Substitutions in a nanobody modelled against an ABM domain protein

The target is an ABM domain-containing protein from Burkholderiales: MNITRINTFVAKDGMEKSLREFLVSIVPLVEQSQGCASCQLLQNQHKPNEFILIEAWDSVSAHKASLKNIPPEKFSVVAPMLANPPTGSYYAAQI

The starting nanobody, numbered sequentially along its chain, is: QVQLVESGGGLVQAGDSLRLSCAASGRTFGVAIMAWFRQAPGKEREFVAAILLRDGITYYADSVRGRFTISKDNAKNTVNLRMNSLKSEDTAIYYCAAKPLYLLFMIADPEAYDYWGQGTQVTVSS

Structure prediction before any mutation:
Amino acid sequence: MNITRINTFVAKDGMEKSLREFLVSIVPLVEQSQGCASCQLLQNQHKPNEFILIEAWDSVSAHKASLKNIPPEKFSVVAPMLANPPTGSYYAAQI
Amino acid sequence: QVQLVESGGGLVQAGDSLRLSCAASGRTFGVAIMAWFRQAPGKEREFVAAILLRDGITYYADSVRGRFTISKDNAKNTVNLRMNSLKSEDTAIYYCAAKPLYLLFMIADPEAYDYWGQGTQVTVSS
Repeated sequence: MNITRINTFVAKDGMEKSLREFLVSIVPLVEQSQGCASCQLLQNQHKPNEFILIEAWDSVSAHKASLKNIPPEKFSVVAPMLANPPTGSYYAAQI
Repeated sequence: QVQLVESGGGLVQAGDSLRLSCAASGRTFGVAIMAWFRQAPGKEREFVAAILLRDGITYYADSVRGRFTISKDNAKNTVNLRMNSLKSEDTAIYYCAAKPLYLLFMIADPEAYDYWGQGTQVTVSS
């Protein structure tokens, strides 16, 4: 059964554009990862500092393994842009 | 291997302050993130605060923002949690945890942490 990962990111005030540019830059890395079927970046229409990555994966293990492919420097770049800890969960399709 | 030892817990009254410490030893050079989690009786372990050790960037759960402060002491290789304006709902076992930097996107997820201390009890009475 395929699994959906939904990740939420919230930018500090004034960092919305920087966070968006960062997230756009990692979408190809996610899409190229083993077991990734799709990756979509969304912005909340009413809260422009809020972003979601919706990712389709073959398994939870495939998603966790993909995080090791992100260069550590990218985590250091994005960390000061975030107002809150990044959050996320795994969702299984019910239909 | 990294070993984590918490200290500073105890019984206090609502409104009081406490300072928890987490001492790290062993192969600590690969640890990029340290965090505090807490677990109240009958509840899931929940994220409290985290610090990125290289640059000192911090994150907090909403329930503690403005009351708790996480900080590091490089000389003693410790991470501290100063807890002000304590409430009865802060009563829990507090755990120190550590993980590599590359898992930042799961920083509030206890399953993403590789190393854990044994915990220190904080009890806040009315």

The structures here are computed rather than measured, so every effect on binding is a prediction.

The first step takes the starting nanobody as its template and makes I57T in CDR2 and L101K in CDR3. Ile57 rests against the target's Ala79 and Pro80, while Leu101 grazes its Phe75 and Ser76. Predicted binding is much weaker, and the variant cannot be placed reliably. Both substitutions bring polarity to a largely nonpolar helix, which may be the cost.

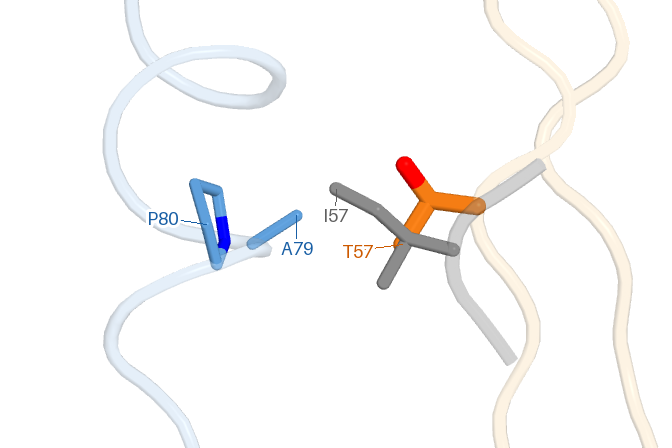
I57T beside target Ala79 and Pro80, with the old side chain gray, the new one orange and target residues blue. Only one of the repeated predictions is pictured each time, with dashes for its possible hydrogen bonds; the text counts only contacts that most of the models share.

Next come Y59F in CDR2 and L104P and F105Y in CDR3. Tyr59 hydrogen-bonds to the backbone of the target's Ala79 and lies along its Leu82, Asn84 and Pro85. Leu104 covers target Phe75 and Ala79, and Phe105 sits in a pocket of target Phe9, Phe22, Ile26, Ile70 and Phe75. The variant comes out far behind in the prediction, with no dependable pose. Proline could distort the loop, and tyrosine brings a hydroxyl into greasy surroundings.

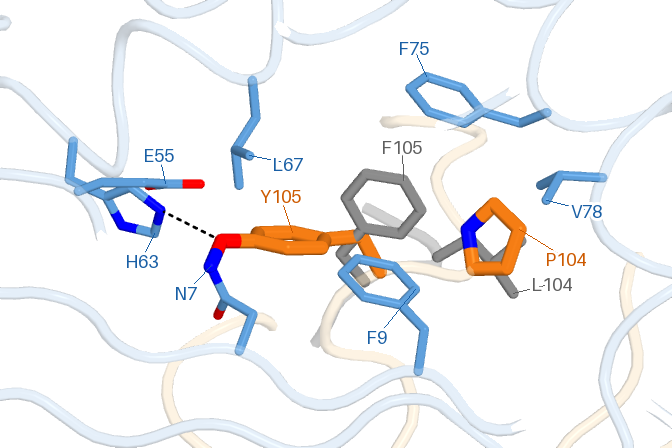
F105Y and L104P near target Phe9, Leu67, Phe75 and Val78.

The third step combines D55S in CDR2 with Y102R and D109E in CDR3. Neither aspartate holds a steady contact, while Tyr102 leans on the target's Lys68 and Phe75. Predicted binding is improved, and this becomes the template. Ser55 remains free and Arg102 keeps the Phe75 contact. Glu109 forms a salt bridge with the target's Arg5 and touches its Gly88. Glutamate's extra reach is a plausible explanation, though it is not tested alone.

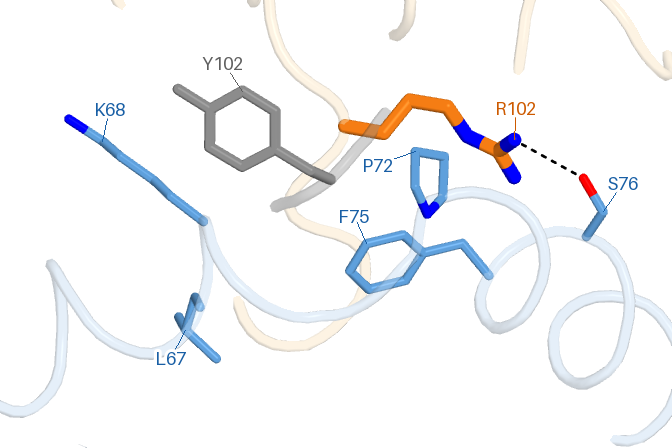
Y102R near target Lys68, Pro72 and Phe75.

L52W in CDR2 is then paired with F105L. Leu52 only brushes the target's Ala79, and Phe105 in this template meets target Phe9, Phe22, Ile26, Phe75 and Val78. Predicted affinity is far lower, and the pose is uncertain. Leucine may underfill the aromatic pocket, or tryptophan may be too bulky at 52.

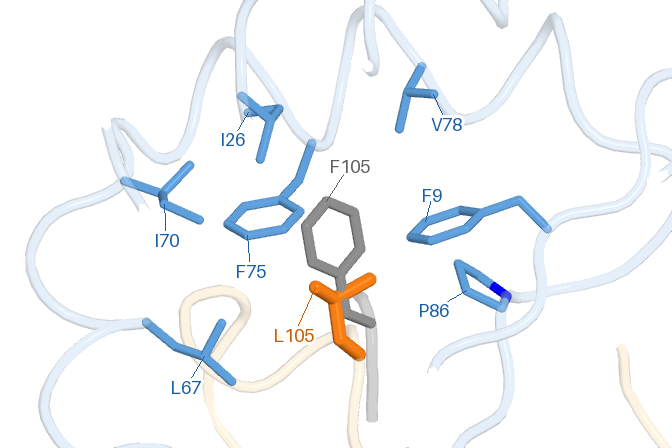
F105L among target Phe9, Ile26, Phe75 and Val78.

Y59G, E109S and E111M follow. Tyr59 has its hydrogen bond to the target's Ala79 and Glu109 its bridge to Arg5, while Glu111 in CDR3 just reaches target Lys64. The modelled interaction gets much weaker, leaving no trustworthy arrangement. Losing the ring and the salt bridge together probably removes too much support.

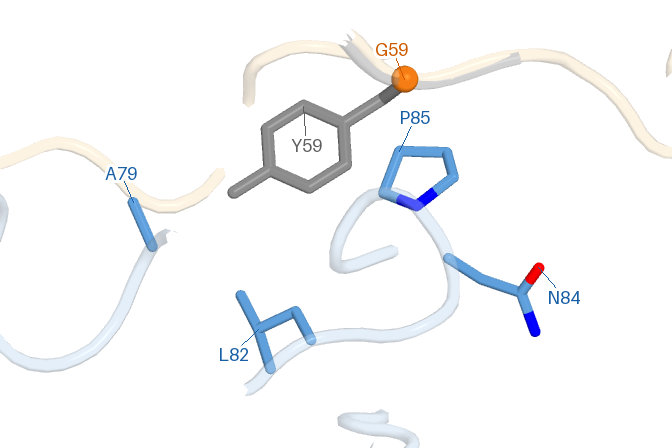
Y59G laid onto the template's pose, with target Ala79, Leu82, Asn84 and Pro85.

The sixth step makes L52F, at the light contact with the target's Ala79, and F105G, in its aromatic pocket. Predicted binding is sharply reduced, and no convincing complex emerges. Glycine would leave the pocket empty and loosen the loop, although Phe52 may contribute.

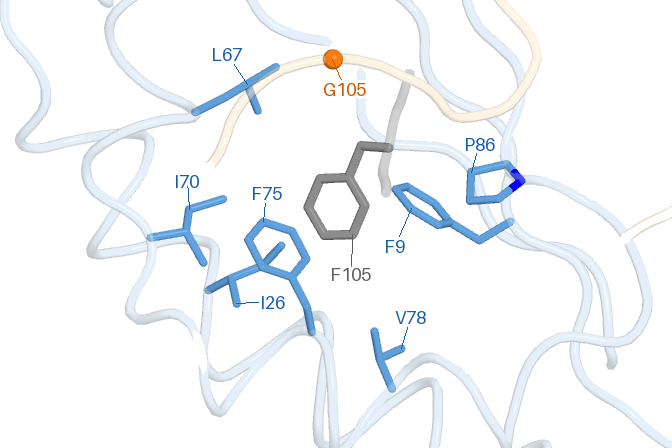
F105G laid onto the template's pose, with target Phe9, Ile26, Phe75 and Val78.

Y59N now replaces the ring lying on the target's Asn84 and Pro85, and A108T replaces a CDR3 alanine that skims its Pro85 and Pro86. The pair comes out behind in the prediction. Asn59 hydrogen-bonds to target Asn84 and the Pro85 backbone, and Thr108 to the Gly88 backbone. However, the binder shifts: framework Phe47 leaves target Pro85, and Ile57 trades target Ala79 and Pro80 for Leu82 and Ala83. The new hydrogen bonds apparently do not repay the disturbed packing.

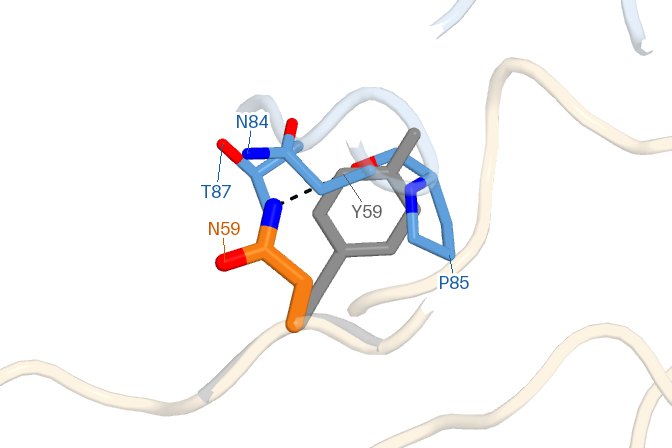
Y59N with target Asn84, Pro85 and Thr87, the old binder laid onto the new pose.

F29G alters a CDR1 residue with no lasting target contact, and L103R a CDR3 residue lying against the target's Leu67. Predicted binding is weaker. Gly29 stays clear, and Arg103 only grazes Leu67. A charged side chain is probably a poorer partner for that leucine, though losing Phe29 could also unsettle the nanobody's loops.

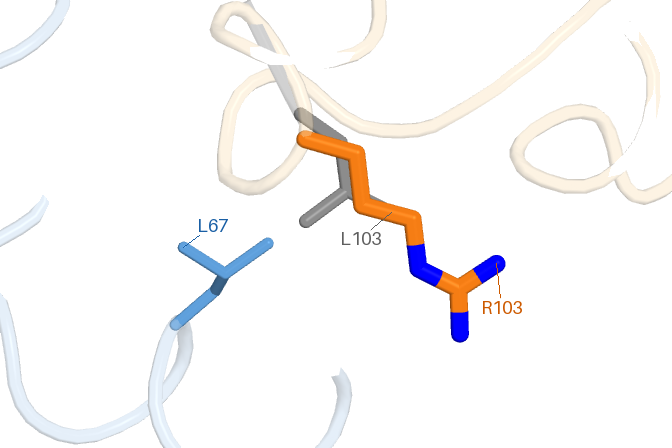
L103R beside target Leu67.

The ninth step makes R102K, against the target's Phe75, and A108L, at the edge of its Pro85 and Pro86. Predicted affinity is much lower. Lys102 retains Phe75, and Leu108 meets target Pro85 and Thr87. As with Thr108, Phe47 loses target Pro85 and Ile57 loses target Ala79 and Pro80. That recurrence suggests a larger residue at 108 pushes the binder out of position.

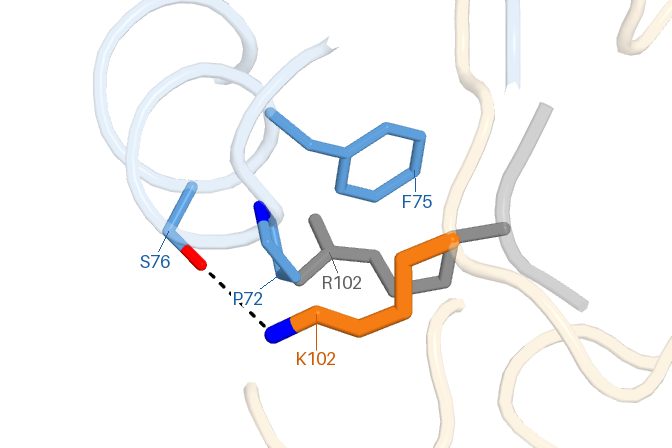
R102K near target Pro72, Phe75 and Ser76.

L52V and Y59L next change two residues touching the target's Ala79, while E109S changes the partner of its Arg5. The modelled interaction gets far weaker. Val52 and Ser109 make no steady contact, and Leu59 only skims target Ala79, Asn84 and Pro85. Framework Arg65 gains a hydrogen bond to the target's Ala83 backbone and Leu101 reaches its Pro72, but these seem poor compensation for the ring and the salt bridge.

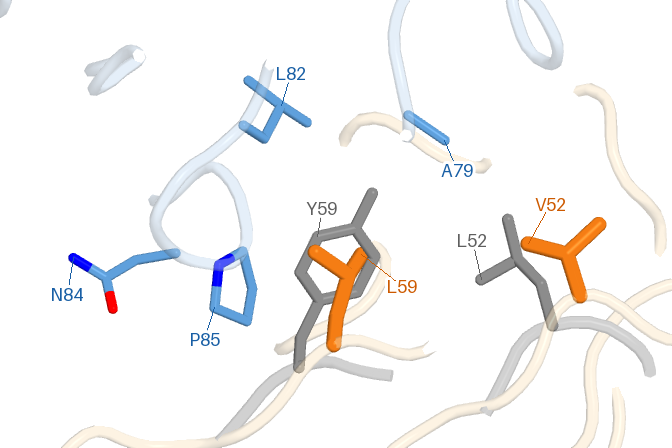
Y59L and L52V near target Ala79, Leu82, Asn84 and Pro85.

R102S and M106S shorten two CDR3 side chains, Arg102 on the target's Phe75 and Met106 on its Lys64 and Leu67. Predicted binding is greatly reduced, with no reliable placement. Serine is probably too short and polar to cover these helical surfaces.

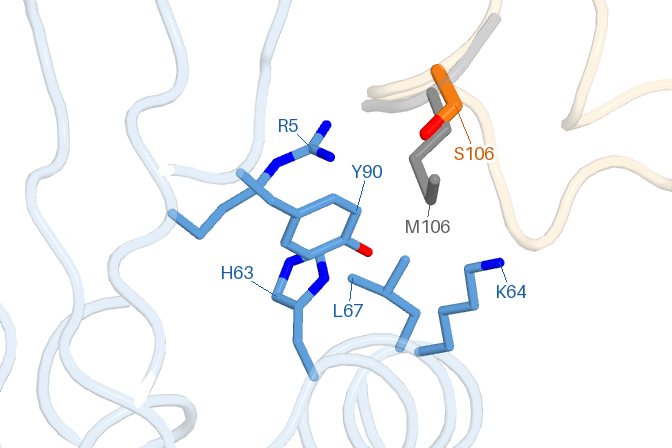
M106S near target His63, Lys64, Leu67 and Tyr90.

The twelfth step combines Y59L, R102K and E109G, at the contacts with the target's Ala79, Phe75 and Arg5 respectively. It comes out far behind in the prediction, and its pose is unresolved. The ring and the salt bridge again disappear together, so their contributions cannot be separated.

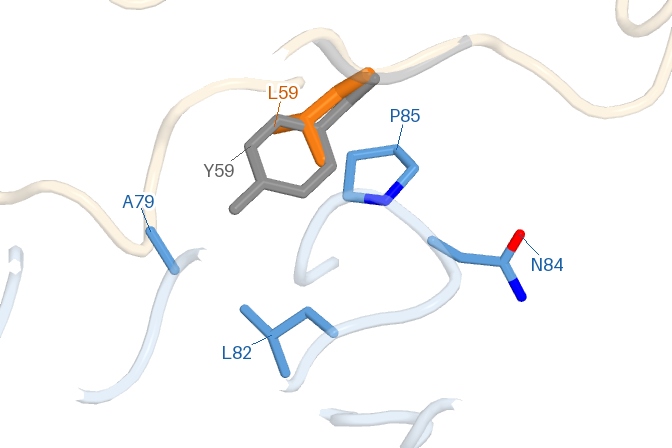
Y59L laid onto the template's pose, with target Ala79, Leu82, Asn84 and Pro85.

R102L, L104M and I107L all fall in CDR3. Arg102 touches the target's Phe75, Leu104 its Phe75 and Ala79, and Ile107 its Pro85. Predicted affinity is lower. Leu102 keeps Phe75 and Met104 adds target Val78, while Leu107 draws back from Pro85 and Ala108 moves closer to it. Isoleucine's shape may suit that proline better, but the contacts do not clearly explain the loss.

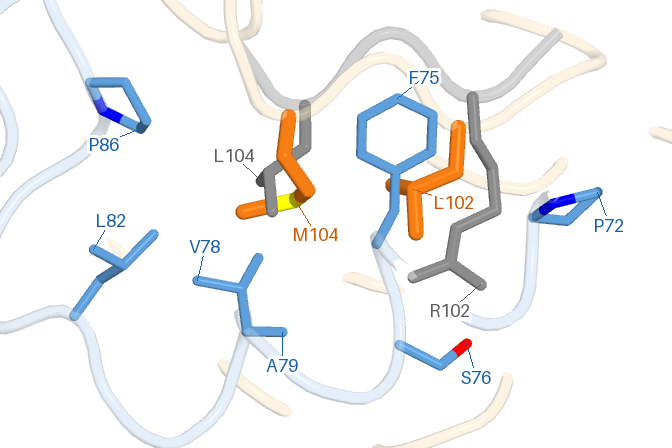
L104M and R102L near target Phe75, Val78 and Ala79.

L104G and F105Y then change the leucine over the target's Phe75 and Ala79 and the ring in the neighboring pocket. Predicted binding is much weaker. Tyr105 still sits among target Phe9, Phe22, Ile70 and Phe75, but Gly104 hardly reaches Phe75. Leu52 closes on that same target residue, apparently without making up for the missing leucine. A poorly satisfied tyrosine hydroxyl may add to the cost.

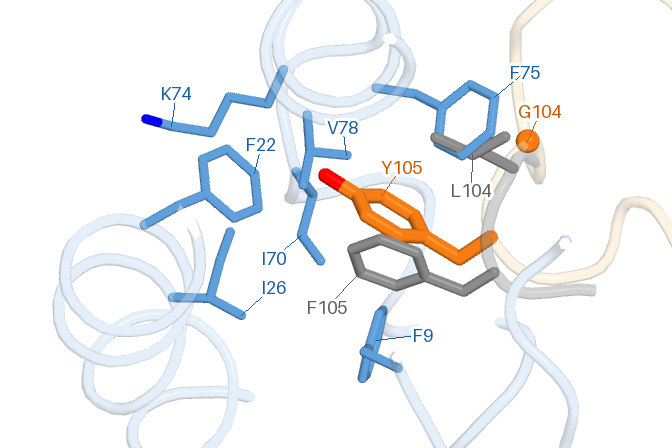
F105Y and L104G near target Phe9, Phe22, Ile70 and Phe75.

The fifteenth step makes Y59R and I107S, both at residues resting on the target's Pro85, and R102Y, at the contact with its Phe75. The modelled interaction gets much weaker, and no pose is convincing. The starting design already had Tyr102, so the polar replacements around Pro85 are the likelier cause.

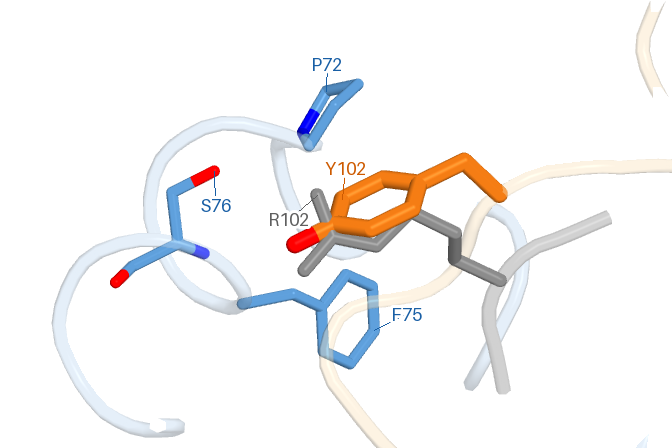
R102Y laid onto the template's pose, with target Pro72, Phe75 and Ser76.

L52S and E111Q alter the light contacts with the target's Ala79 and Lys64, and F105W enlarges the ring in its pocket. Predicted affinity is far lower. With the placement uncertain, there are no dependable contacts to show which substitution is responsible.

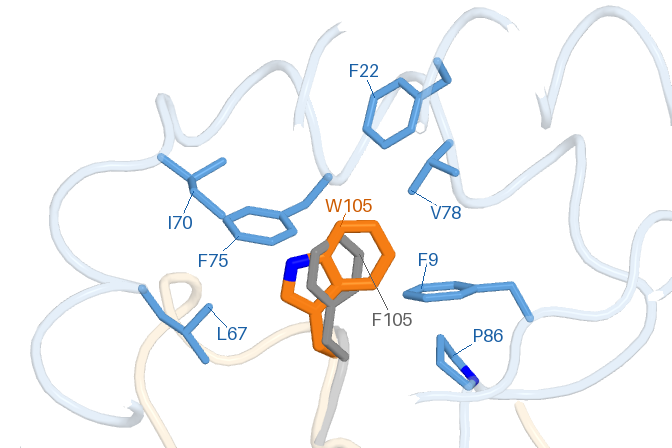
F105W among target Phe9, Phe22, Phe75 and Val78.

Y59F, R102Y and F105W come next, changing the hydrogen-bond donor to the target's Ala79, the arginine on its Phe75 and the pocket residue. Predicted binding is essentially unchanged, and the template stays. Phe59 loses the hydrogen bond but covers target Ala79, Leu82, Asn84 and Pro85, while Tyr102 meets target Leu67 and Lys68. Trp105 occupies the pocket, its backbone hydrogen-bonding to target Asn7. Unless gains and losses cancel, the ring at 59 matters more than its hydroxyl, and the pocket can accept tryptophan.

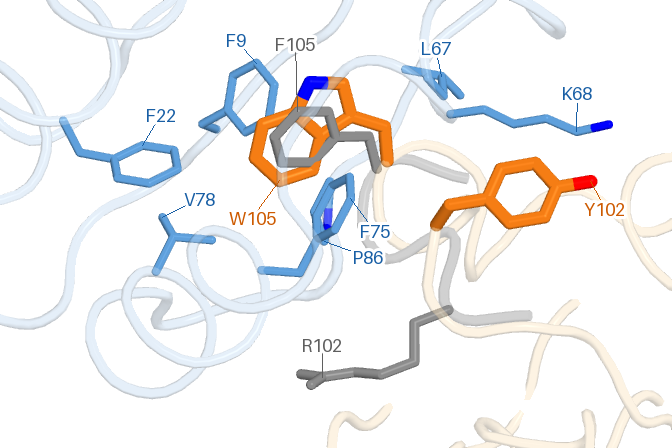
F105W and R102Y near target Phe9, Phe22, Leu67, Lys68 and Phe75.

F105W is also tried with L52M and L104H, which replace the leucines near the target's Ala79. Predicted binding is heavily reduced, without a credible pose. Since tryptophan was tolerated in other company, suspicion falls on the polar histidine or the loss of Leu52.

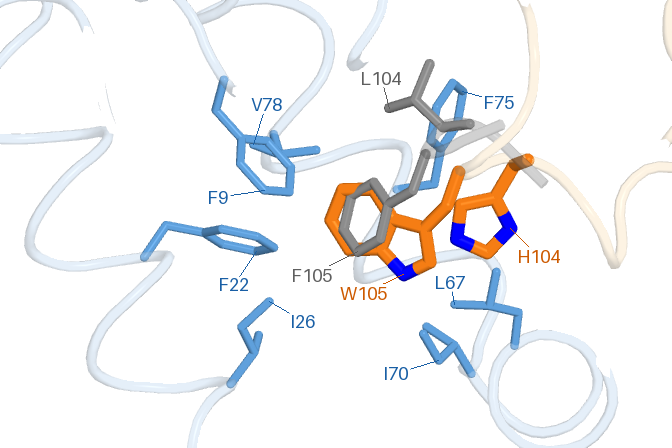
F105W and L104H near target Phe9, Phe22, Phe75 and Val78.

I57V trims the side chain on the target's Ala79 and Pro80, and K99A replaces a CDR3 lysine with no steady target contact. Predicted binding is much stronger, and this becomes the template. Val57 keeps both contacts, Ala99 makes none, and Tyr59 regains target Leu82. So small a change in contacts does not explain the gain. Valine may seat more closely, or removing the lysine may help CDR3 settle.

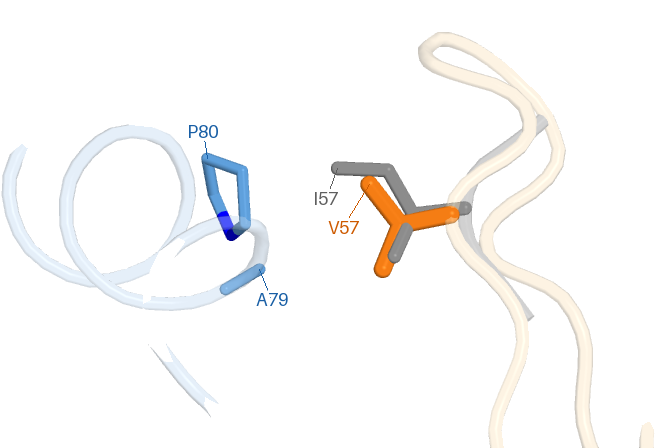
I57V beside target Ala79 and Pro80.

That variant is the best overall, carrying D55S, I57V, K99A, Y102R and D109E. Its interface is modelled with confidence, and it comes out far ahead of the start in the prediction: QVQLVESGGGLVQAGDSLRLSCAASGRTFGVAIMAWFRQAPGKEREFVAAILLRSGVTYYADSVRGRFTISKDNAKNTVNLRMNSLKSEDTAIYYCAAAPLRLLFMIAEPEAYDYWGQGTQVTVSS

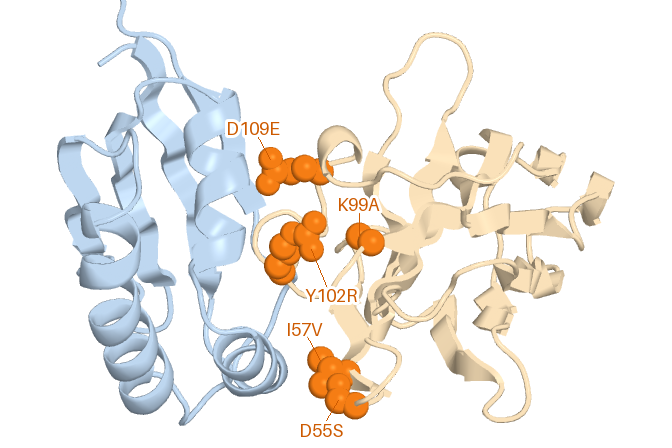
The final complex, with the target pale blue, the binder pale orange and side chains that differ from the start as orange spheres.

The predictions favor a binder that covers this target's nonpolar surface, mainly with CDR3. Position 105 suits phenylalanine, or in one setting tryptophan, among the target's Phe9, Phe22 and Phe75. Leucine is favored at 104 over target Phe75 and Ala79, as is methionine at 106 against target His63, Lys64, Leu67 and Tyr90. Position 102 accommodates arginine or tyrosine near target Lys68, and glutamate at 109 reaches target Arg5.

Beside these, the predictions favor an aromatic ring at 59 along the target's Leu82, Asn84 and Pro85, and a compact nonpolar residue at 57 on its Ala79 and Pro80. The binder's Phe47 and Ile107 cover target Pro85, and its Arg65 hydrogen-bonds to target Asn84. Alanine at 99 accompanies the largest predicted gain. The models argue against enlarging Ala108, replacing Leu52, shrinking the rings at 59 and 105, or putting polar side chains on the nonpolar contacts. Because every step combines substitutions, each of these preferences remains an inference.